# Side-chain swaps in a nanobody against an LppP/LprE lipoprotein

The target is an LppP/LprE family lipoprotein from Actinomycetes, possibly a single domain of it: MDFEWAPEQAELENYDNCAALSWILITARGGTVSTPWQIILFHQGEFIGTATYTSFGFYPNVSRIDDASIEVDYRYPLEGEGNAGASGSAISTFTYDEATGEVIHAGEFPPTQ

The starting binder was a nanobody of 117 residues: QVQLQESGGGLVQAGGSLRLSCAASGSDSSIAVAGWYRQAPGKQRELVAVIYGDATVYADSVKGRFTISRDNAKNTVYLQMDSLRPEDTAVYYCNALLDDDLFKPYWGQGTQVTVSS

A model of the two together, with the target as the first chain:
């Protein structure tokens, strides 16, 4: 199955210049493998980082917890599934911490194999 | 010392074009994520465009007229602005994350774009 490249119009619907934390979900084009997904994080509309150093090969399900926090359901193949499987679920939260100005991670990431 | 150096702003008539550049210097690391913001007098700073790898995202107000791009060899990000309108008048800022620290954003000093009617 051919990749459908991320359109130039990937949406800003979750970007919010008033929120303590908001995000843009984006995928990089190119490569011979599944295009990875990355979550770009913003505080009051300005870049503060990405959710992770690495990107993950499945679409993460991102939902808002409150003004400063999001929950991310990272999908991954379970042991014994091929790379087309994605029954695994790793739940993370990311919270903007007003005291430090940093984003705090809690929860799990997909296992490294 | 990492620095982002913006250039390419100026005065242009409505319907014209400008190309902004944002070059990263002071590090061996490549730009990982970059974006352009703009701020018109009396308004909040707003996001214009973001690039990550080859993927791009645009504000609705500039879709079809502006193009963000990058040149990895020069560690530089561009904003091609076509079909300019007076409401595009603003100071334009670039913002970037480098590969060595995706949690440390850098900002340029801004470049003025003025579109006369």
């Amino acid at each position: 199955m051919d990749f459908e490249w991320a359109p130039e119009q990937a949406e800003l619907e979750n970007y919010d210049n008033c929120a303590a934390l908001s995000w843009i979900l984006i995928t990089a084009r190119g490569g011979t493998v599944s295009t990875p997904w990355q979550i770009i994080l913003f505080h009051q509309g300005e870049f503060i980082g990405t959710a992770t150093y690495t990107s993950f090969g499945f679409y993460p399900n991102v939902s808002r917890i409150d003004d400063a926090s999001i929950e991310v359901d990272y999908r991954y193949p379970l042991e014994g599934e091929g790379n087309a499987g994605a029954s695994g679920s790793a739940i993370s939260t990311f919270t903007y911490d007003e005291a430090t100005g940093e984003v705090i991670h809690a929860g799990e990431f997909p296992p490294t194999q | 010392q990492v620095q982002l150096q913006e250039s390419g702003g100026g005065l242009v008539q409505a319907g014209g074009s400008l190309r902004l550049s944002c070059a990263a210097s002071g590090s061996d690391s490549s730009i990982a994520v970059a974006g352009w913001y703009r701020q018109a007098p009396g308004k909040q700073r707003e996001l214009v465009a973001v690039i990550y790898g080859d993927a791009t995202v645009y504000a609705d107000s500039v879709k079809g007229r502006f193009t963000i791009s990058r040149d990895n060899a020069k560690n530089t990000v561009y904003l091609q602005m076509d079909s300019l309108r007076p409401e595009d008048t603003a100071v334009y800022y670039c913002n970037a994350l480098l590969d060595d620290d995706l949690f440390k954003p850098y900002w340029g000093q801004g470049t003025q774009v003025t579109v006369s009617s």

The site combines strands and loops. The target's strands supply the hydrophobic Ile24, Ile26, Ile40, Phe42 and Phe47 beside the polar Gln38 and Glu46, while nearby loops carry Glu11, Leu12 and the stretch from Thr50 to Tyr53. The nanobody met this surface with its three CDR loops and part of its framework. Numbering runs sequentially along each chain and follows no antibody scheme.

Every structure and every change in binding described here was computed, and none was measured. Each variant was built on the running best and compared with it.

## Asp54 to Glu

Asp54, in the binder's CDR2, lay against the target's Arg29. Lengthening it to Glu was predicted to leave binding about the same. Glu54 found no steady partner, and binder Leu47 lost touch with target Leu12. The Arg29 contact apparently contributed little, and the starting design remained the running best.

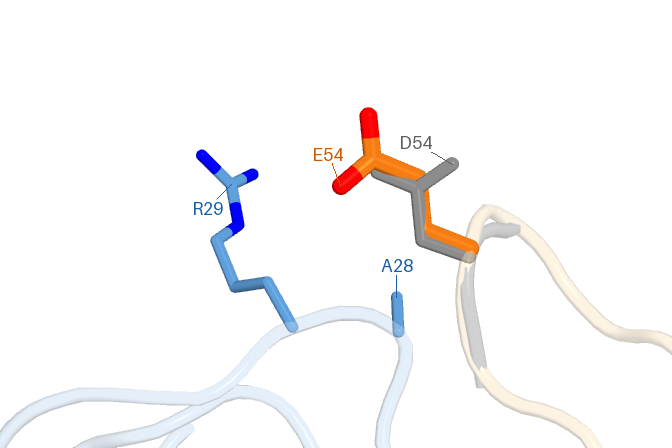
Asp54 to Glu near target Ala28 and Arg29, with the old side chain in gray, the new one in orange and the target's residues in blue. Dashes in these pictures mark polar contacts in a single prediction; the text goes by what most predictions agree on, which may be fewer bonds.

## Tyr58 to Trp

Binder Tyr58, also in CDR2, only grazed the target's Leu12. With Trp there, the nanobody was predicted to bind far worse, and it could not be placed on the target with confidence. So light a contact does not explain the loss, though the larger ring may have been hard to accommodate.

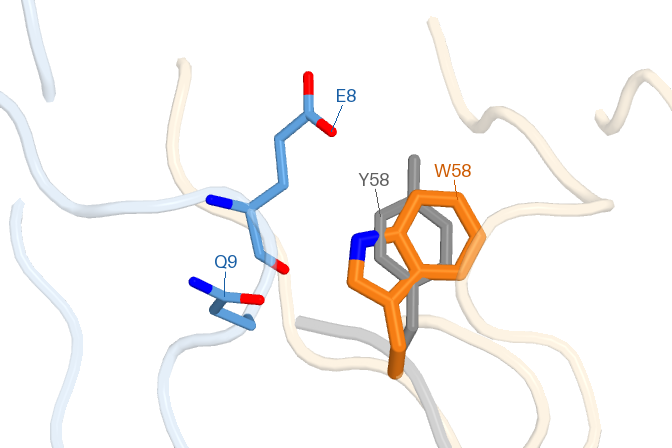
Tyr58 to Trp near target Glu8 and Gln9, with the variant laid onto the earlier design's pose.

## Tyr52 to Phe

In CDR2, Tyr52 rested on the target's Ile26, Ala28 and Gln38. The swap to Phe, which removes only a hydroxyl, was expected to hurt badly. No reliable binding pose emerged. A polar group on the ring may suit this spot, where hydrophobic Ile26 adjoins the amide of Gln38.

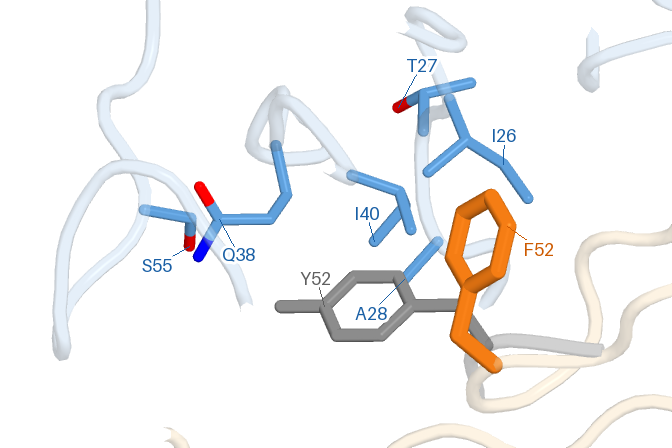
Tyr52 to Phe among target Ile26, Ala28, Gln38 and Ile40, with the variant laid onto the earlier design's pose.

## Tyr58 to Met and Leu97 to Ser

Binder Tyr58 skimmed target Leu12, while Leu97 in CDR3 sat against target Gly49. This variant was predicted to bind better and became the running best.

Met58 still only brushed Leu12, but Ser97 now met the target's Phe47. Binder Tyr52 gained target Ile40, although binder Tyr37, Leu47 and Val50 each gave up a contact. Slimmer side chains may have let the nanobody settle differently, but neither swap can be credited alone.

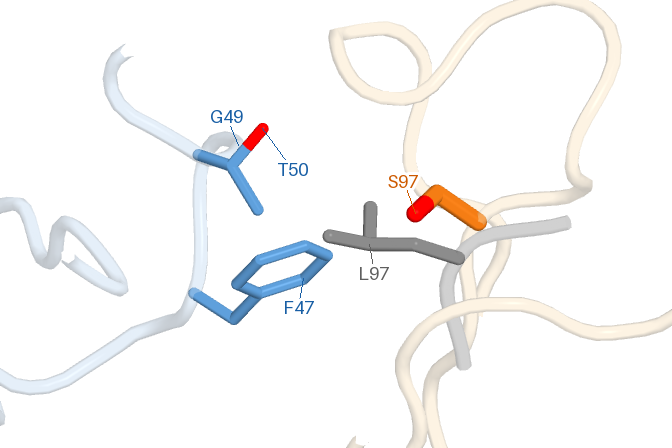
Leu97 to Ser beside target Phe47, Gly49 and Thr50.

## Asp101 to Trp

Asp101 in CDR3 formed a hydrogen bond with the target's Tyr53. Predicted binding became far worse with Trp in its place. The new ring made no lasting contact, so the swap probably sacrificed a useful polar interaction and gained no packing in return.

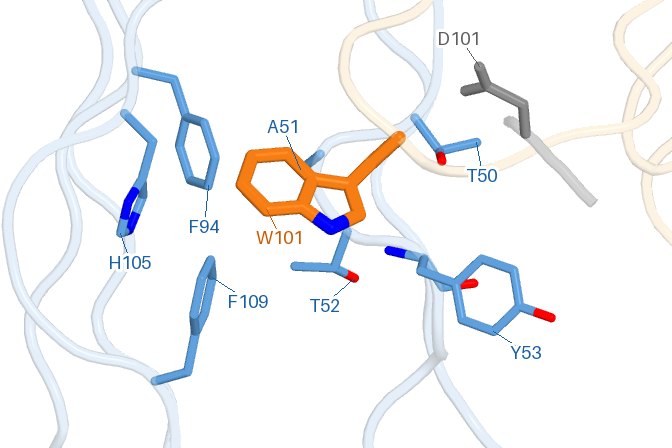
Asp101 to Trp near target Thr52, Tyr53 and Phe94, with the old binder laid onto the new pose.

## Val50 to Ile and Asp101 to Phe

Val50 in CDR2 lightly touched the target's Ile24 and Phe42, and binder Asp101 held its hydrogen bond to target Tyr53. Together these swaps were expected to hurt greatly, and the complex had no dependable pose. Like Trp, Phe cannot replace the carboxylate at 101, which could be explanation enough. The effect of Ile50 remained unknown.

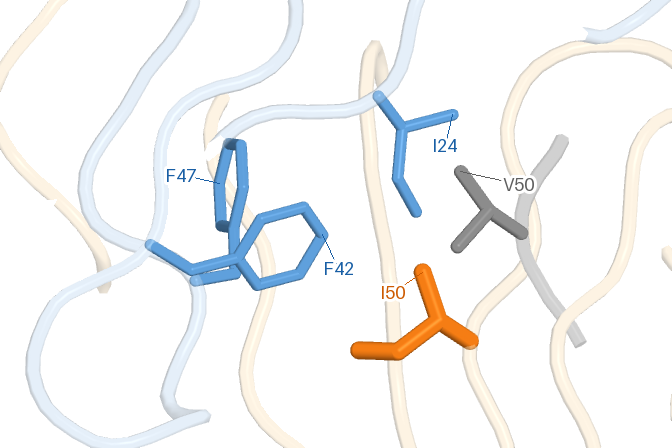
Val50 to Ile beside target Ile24, Phe42 and Phe47.

## Met58 to Tyr and Asp101 to Glu

This variant restored the binder's original Tyr58, where Met had grazed target Leu12, and lengthened Asp101, the partner of target Tyr53. It was predicted to bind worse.

Tyr58 stayed marginal and Glu101 only brushed Tyr53. Added contacts from binder Tyr37, Leu102 and Phe103 did not compensate. Reach may matter as well as charge at 101, although the return of Tyr58 could also account for the decline.

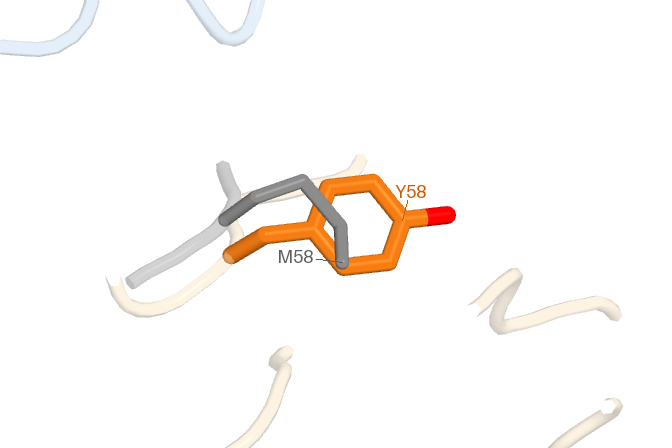
Met58 to Tyr, with no target residue close enough to be drawn.

## Val33 to Ile and Met58 to Tyr

Val33 in CDR1 nestled against the target's Ile40 and Phe47, while binder Met58 lay at the edge of target Leu12. The prediction for this pair was much worse binding.

Ile33 and Tyr58 kept the same partners, but binder Tyr52 lost target Ile40. The extra methyl at 33 may have crowded that patch, though Tyr58 again clouded the reading.

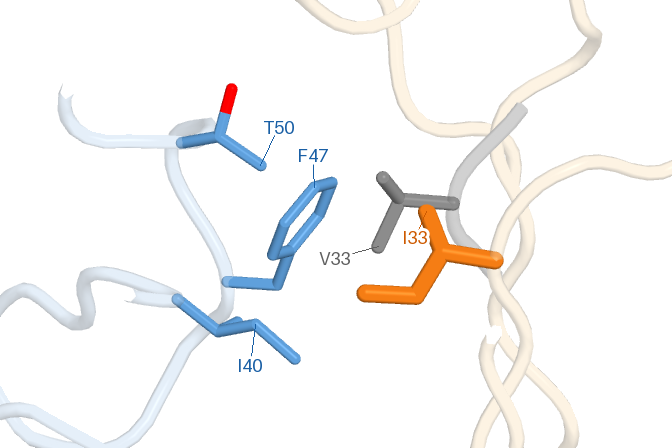
Val33 to Ile beside target Ile40, Phe47 and Thr50.

## Tyr52 to Phe and Val57 to Tyr

Binder Tyr52 now lay across target Ile26, Gln38 and Ile40. Val57, further along CDR2, fitted among target Glu11, Leu12, Ile24 and Ile26. The double swap was predicted to bind far worse and yielded no convincing pose. Phe52 had already done that alone, so little could be learned about Tyr57.

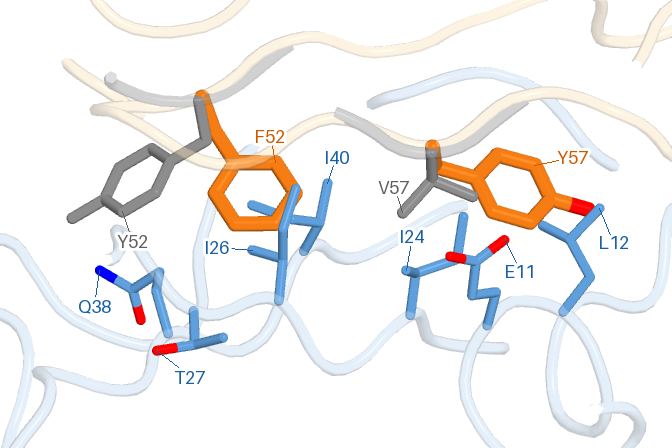
Tyr52 to Phe and Val57 to Tyr near target Leu12, Ile26 and Gln38, with the variant laid onto the earlier design's pose.

## Val57 to Phe and Pro105 to Ser

Binder Val57 occupied the nook by target Leu12, Ile24 and Ile26, and Pro105 in CDR3 leaned on target Phe47 and Ile48. Changing both was expected to hurt severely, and the binder's placement became uncertain. Phe may have overfilled the nook, or Ser may have cost CDR3 both stiffness and hydrophobic contact.

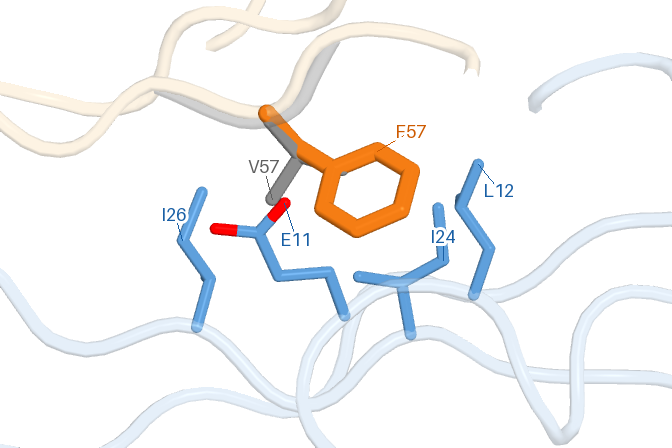
Val57 to Phe among target Glu11, Leu12, Ile24 and Ile26, with the variant laid onto the earlier design's pose.

## Asp100 to Met

Asp100 in CDR3 made only glancing contact with the target's Tyr53. Met was expected neither to help nor to hurt appreciably, and it was not kept. It had no steady partner on the target, which suggests that the side chain and its charge mattered little here.

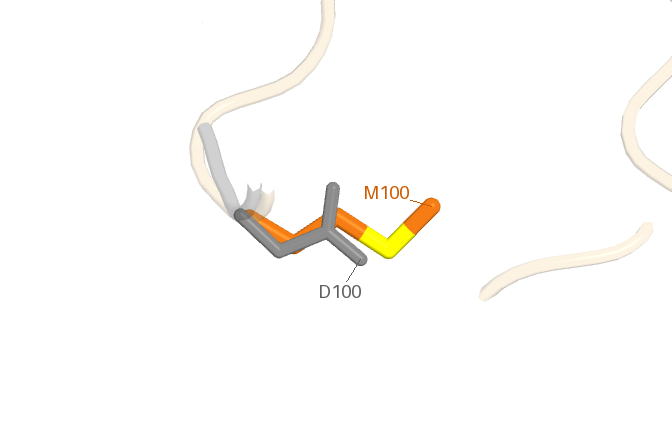
Asp100 to Met, with no target residue close enough to be drawn.

## Asn95 to Pro

At the base of CDR3, Asn95 sat against the target's Phe47. The Pro variant was predicted to bind better, and it took over as the running best.

Pro95 kept the Phe47 contact. Binder Tyr37 left target Glu46, packed against target Gly45 and Phe47, and regained a hydrogen bond to the Gly45 backbone. A nonpolar side chain plausibly suits the aromatic ring better than an amide does, and may have helped seat the neighboring framework.

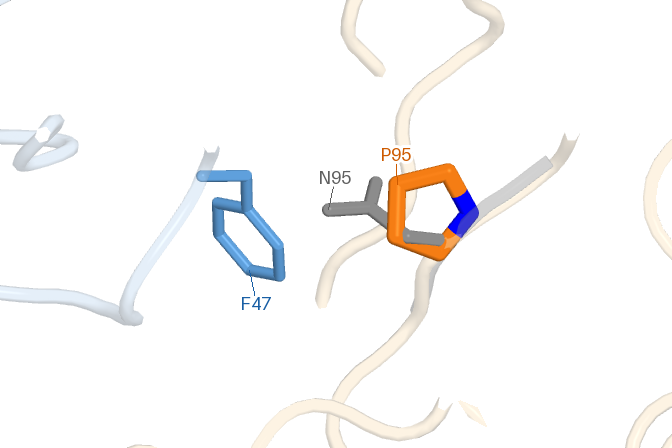
Asn95 to Pro beside target Phe47.

## Tyr52 to Trp and Pro95 to Phe

In the running best, Tyr52 touched target Ile26, Gln38 and Ile40 and also hydrogen-bonded to Gln38. Binder Pro95 lay on target Phe47. With both swapped, predicted binding was about the same, so neither change was carried forward.

Trp52 lost the hydrogen bond and Ile40 but spread onto target Pro36, Trp37 and Ser55. Phe95 stayed on Phe47, and binder Arg45 gained hydrogen bonds to target Asn17 and Gln44. Broader packing may have offset the lost bond, or one swap may have masked the other.

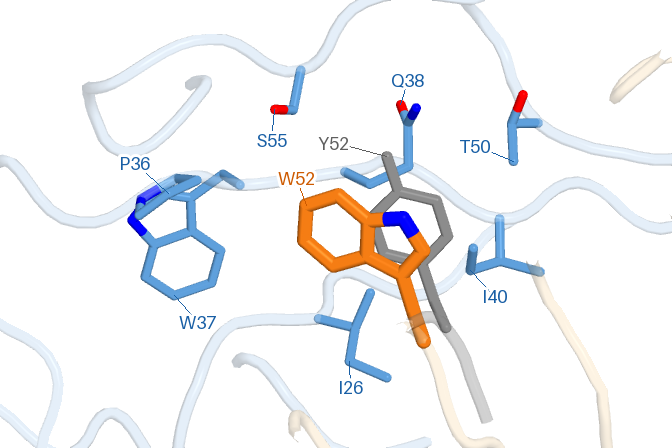
Tyr52 to Trp among target Ile26, Pro36, Trp37, Gln38 and Ser55.

## Thr56 to Phe and Ala59 to Gly

Both binder residues were peripheral, with Thr56 brushing target Glu11 and Ile26, and Ala59 brushing target Leu12. These CDR2 swaps were expected to hurt.

Phe56 reached the target's Trp5, while Gly59 had no stable contact. Binder Val57 slipped from target Glu11 and Ile26 toward Ala10, and binder Tyr52 lost its hydrogen bond. The new aromatic contact seems to have come at the cost of CDR2's established fit.

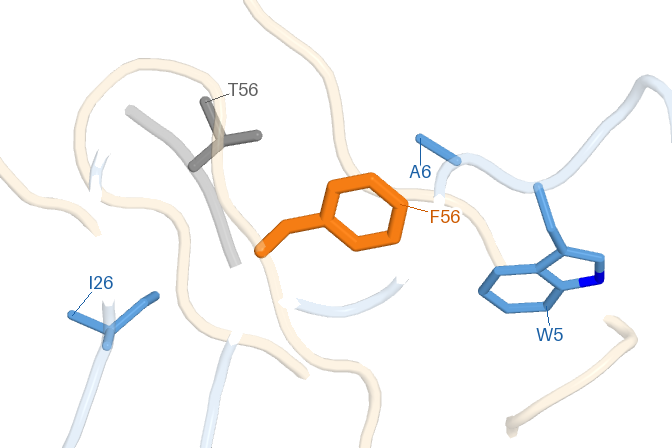
Thr56 to Phe near target Trp5, Ala6 and Ile26.

## Tyr52 to Phe and Asp54 to Gly

Binder Tyr52 packed between target Ile26 and Ile40 and hydrogen-bonded to Gln38, whereas binder Asp54 by now had no steady partner. The variant was predicted to bind far worse, with no trustworthy pose. This matched the other Phe52 variants and again pointed to the missing hydroxyl, although Gly54 may also have loosened the loop.

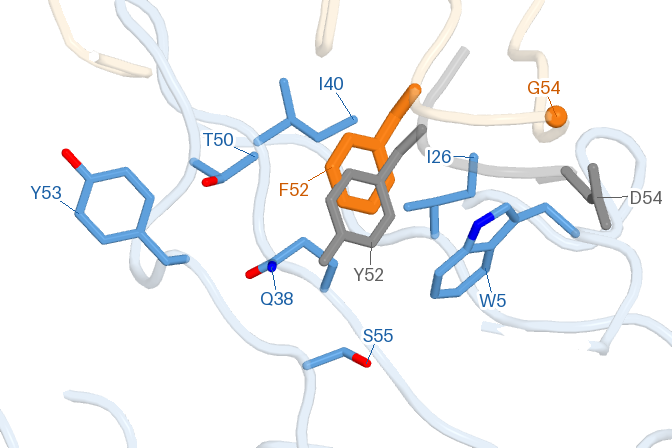
Tyr52 to Phe and Asp54 to Gly near target Ile26, Gln38 and Ile40.

## Val57 to His and Leu102 to Ser

Binder Val57 contacted target Glu11, Leu12 and Ile26, and Leu102 in CDR3 rested on target Tyr53. A large loss of binding was predicted for the pair.

His57 retained only Leu12, Ser102 made no steady contact, and binder Tyr52 traded target Ile40 for Ser55. Both swaps put polar groups where hydrophobic ones had packed, so either could have been responsible.

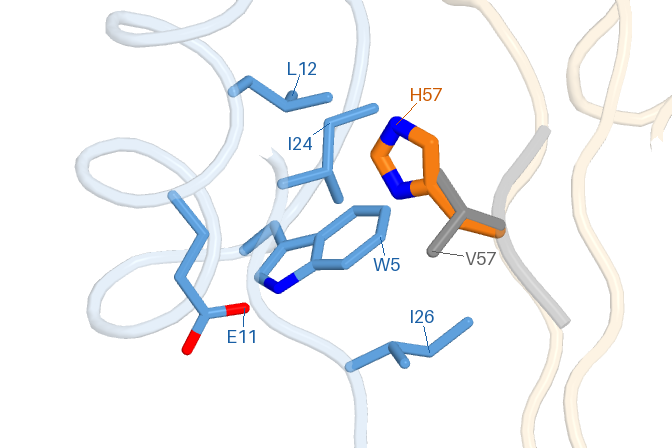
Val57 to His near target Glu11, Leu12, Ile24 and Ile26.

## Tyr52 to Lys and Asp99 to Leu

Binder Tyr52 covered target Ile26 and Ile40 while bonding to Gln38, and Asp99 in CDR3 just reached target Tyr53. This combination was expected to hurt heavily.

Lys52 formed hydrogen bonds to target Gln38 and Thr52 but lost Ile26. Leu99 found no partner, and binder Phe103 shifted from target Thr52 to target Phe94 and Val103. Extra hydrogen bonds may be a poor substitute for a ring at 52, though Leu99 could share the blame.

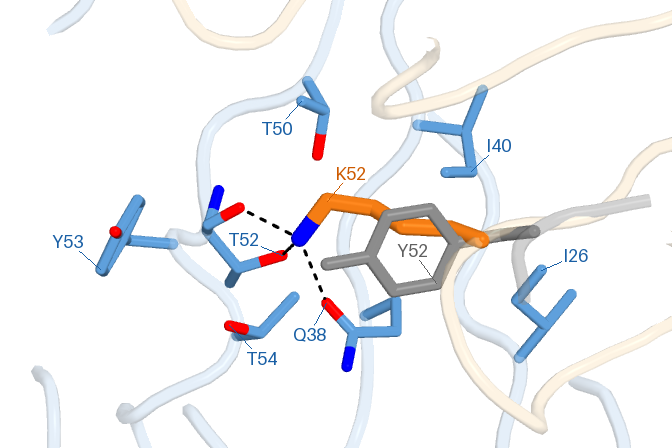
Tyr52 to Lys among target Ile26, Gln38, Ile40, Thr50 and Thr52.

## Val57 to Met and Asp100 to Trp

Binder Val57 sat against target Glu11, Leu12 and Ile26, and the backbone of binder Asp100 now hydrogen-bonded to target Tyr53. The resulting nanobody was predicted to bind far worse.

Met57 touched target Ala10 and Leu12 but lost Ile26, and Trp100 merely grazed Tyr53. Met may be too long for the nook, or Trp may have displaced the CDR3 backbone.

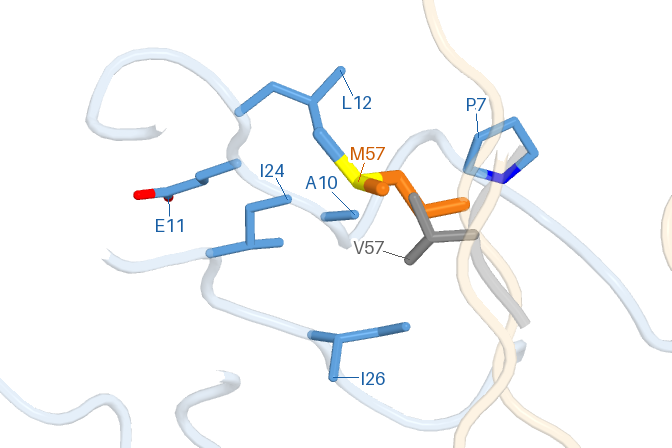
Val57 to Met near target Ala10, Leu12, Ile24 and Ile26.

## What this target wants from a binder

The best design overall carried Tyr58 to Met, Leu97 to Ser and Asn95 to Pro. It was predicted to bind far better than the start, with moderate confidence in the modelled interface.

Its sequence was: QVQLQESGGGLVQAGGSLRLSCAASGSDSSIAVAGWYRQAPGKQRELVAVIYGDATVMADSVKGRFTISRDNAKNTVYLQMDSLRPEDTAVYYCPASLDDDLFKPYWGQGTQVTVSS

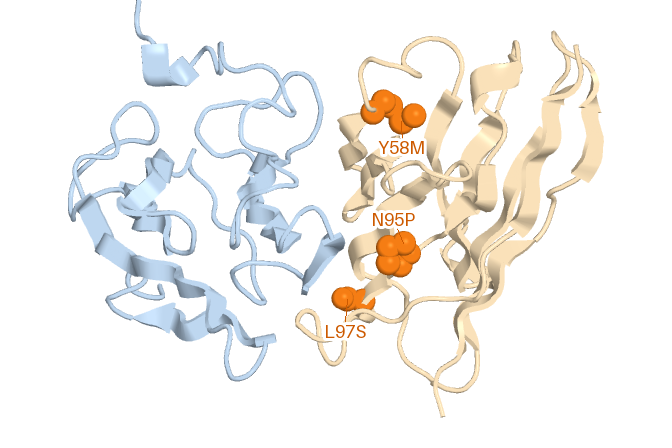
The whole final complex, with the target in pale blue, the binder in pale orange and the side chains that differ from the start as orange spheres.

The predictions favor close packing around the target's Phe47, supplied here by binder Val33, Tyr37, Pro95, Ser97 and Pro105. A nonpolar residue at 95 was preferred to Asn, and the slimmer Met58 and Ser97 were favored as a pair. The framework added Tyr37's hydrogen bonds to the target backbone, plus salt bridges from Arg45 to target Glu46 and from Lys63 to target Glu11, none of which was tested by a swap.

In CDR2, the predictions favor a large ring with a polar group at 52, facing target Ile26 and Gln38. Tyr served, and Trp was tolerated alongside Phe95. Position 57 appears to need a compact hydrophobic residue: every larger replacement fared far worse than Val, though always in company with another swap.

Around the target's Tyr53, the predictions favor keeping binder Leu102 and Phe103 for packing, along with the short, polar Asp101, even though its hydrogen bond was no longer evident in the final model. The clearest things to avoid are Phe at 52, Trp at 58 and Trp at 101, each of which was enough alone to cause a large predicted loss.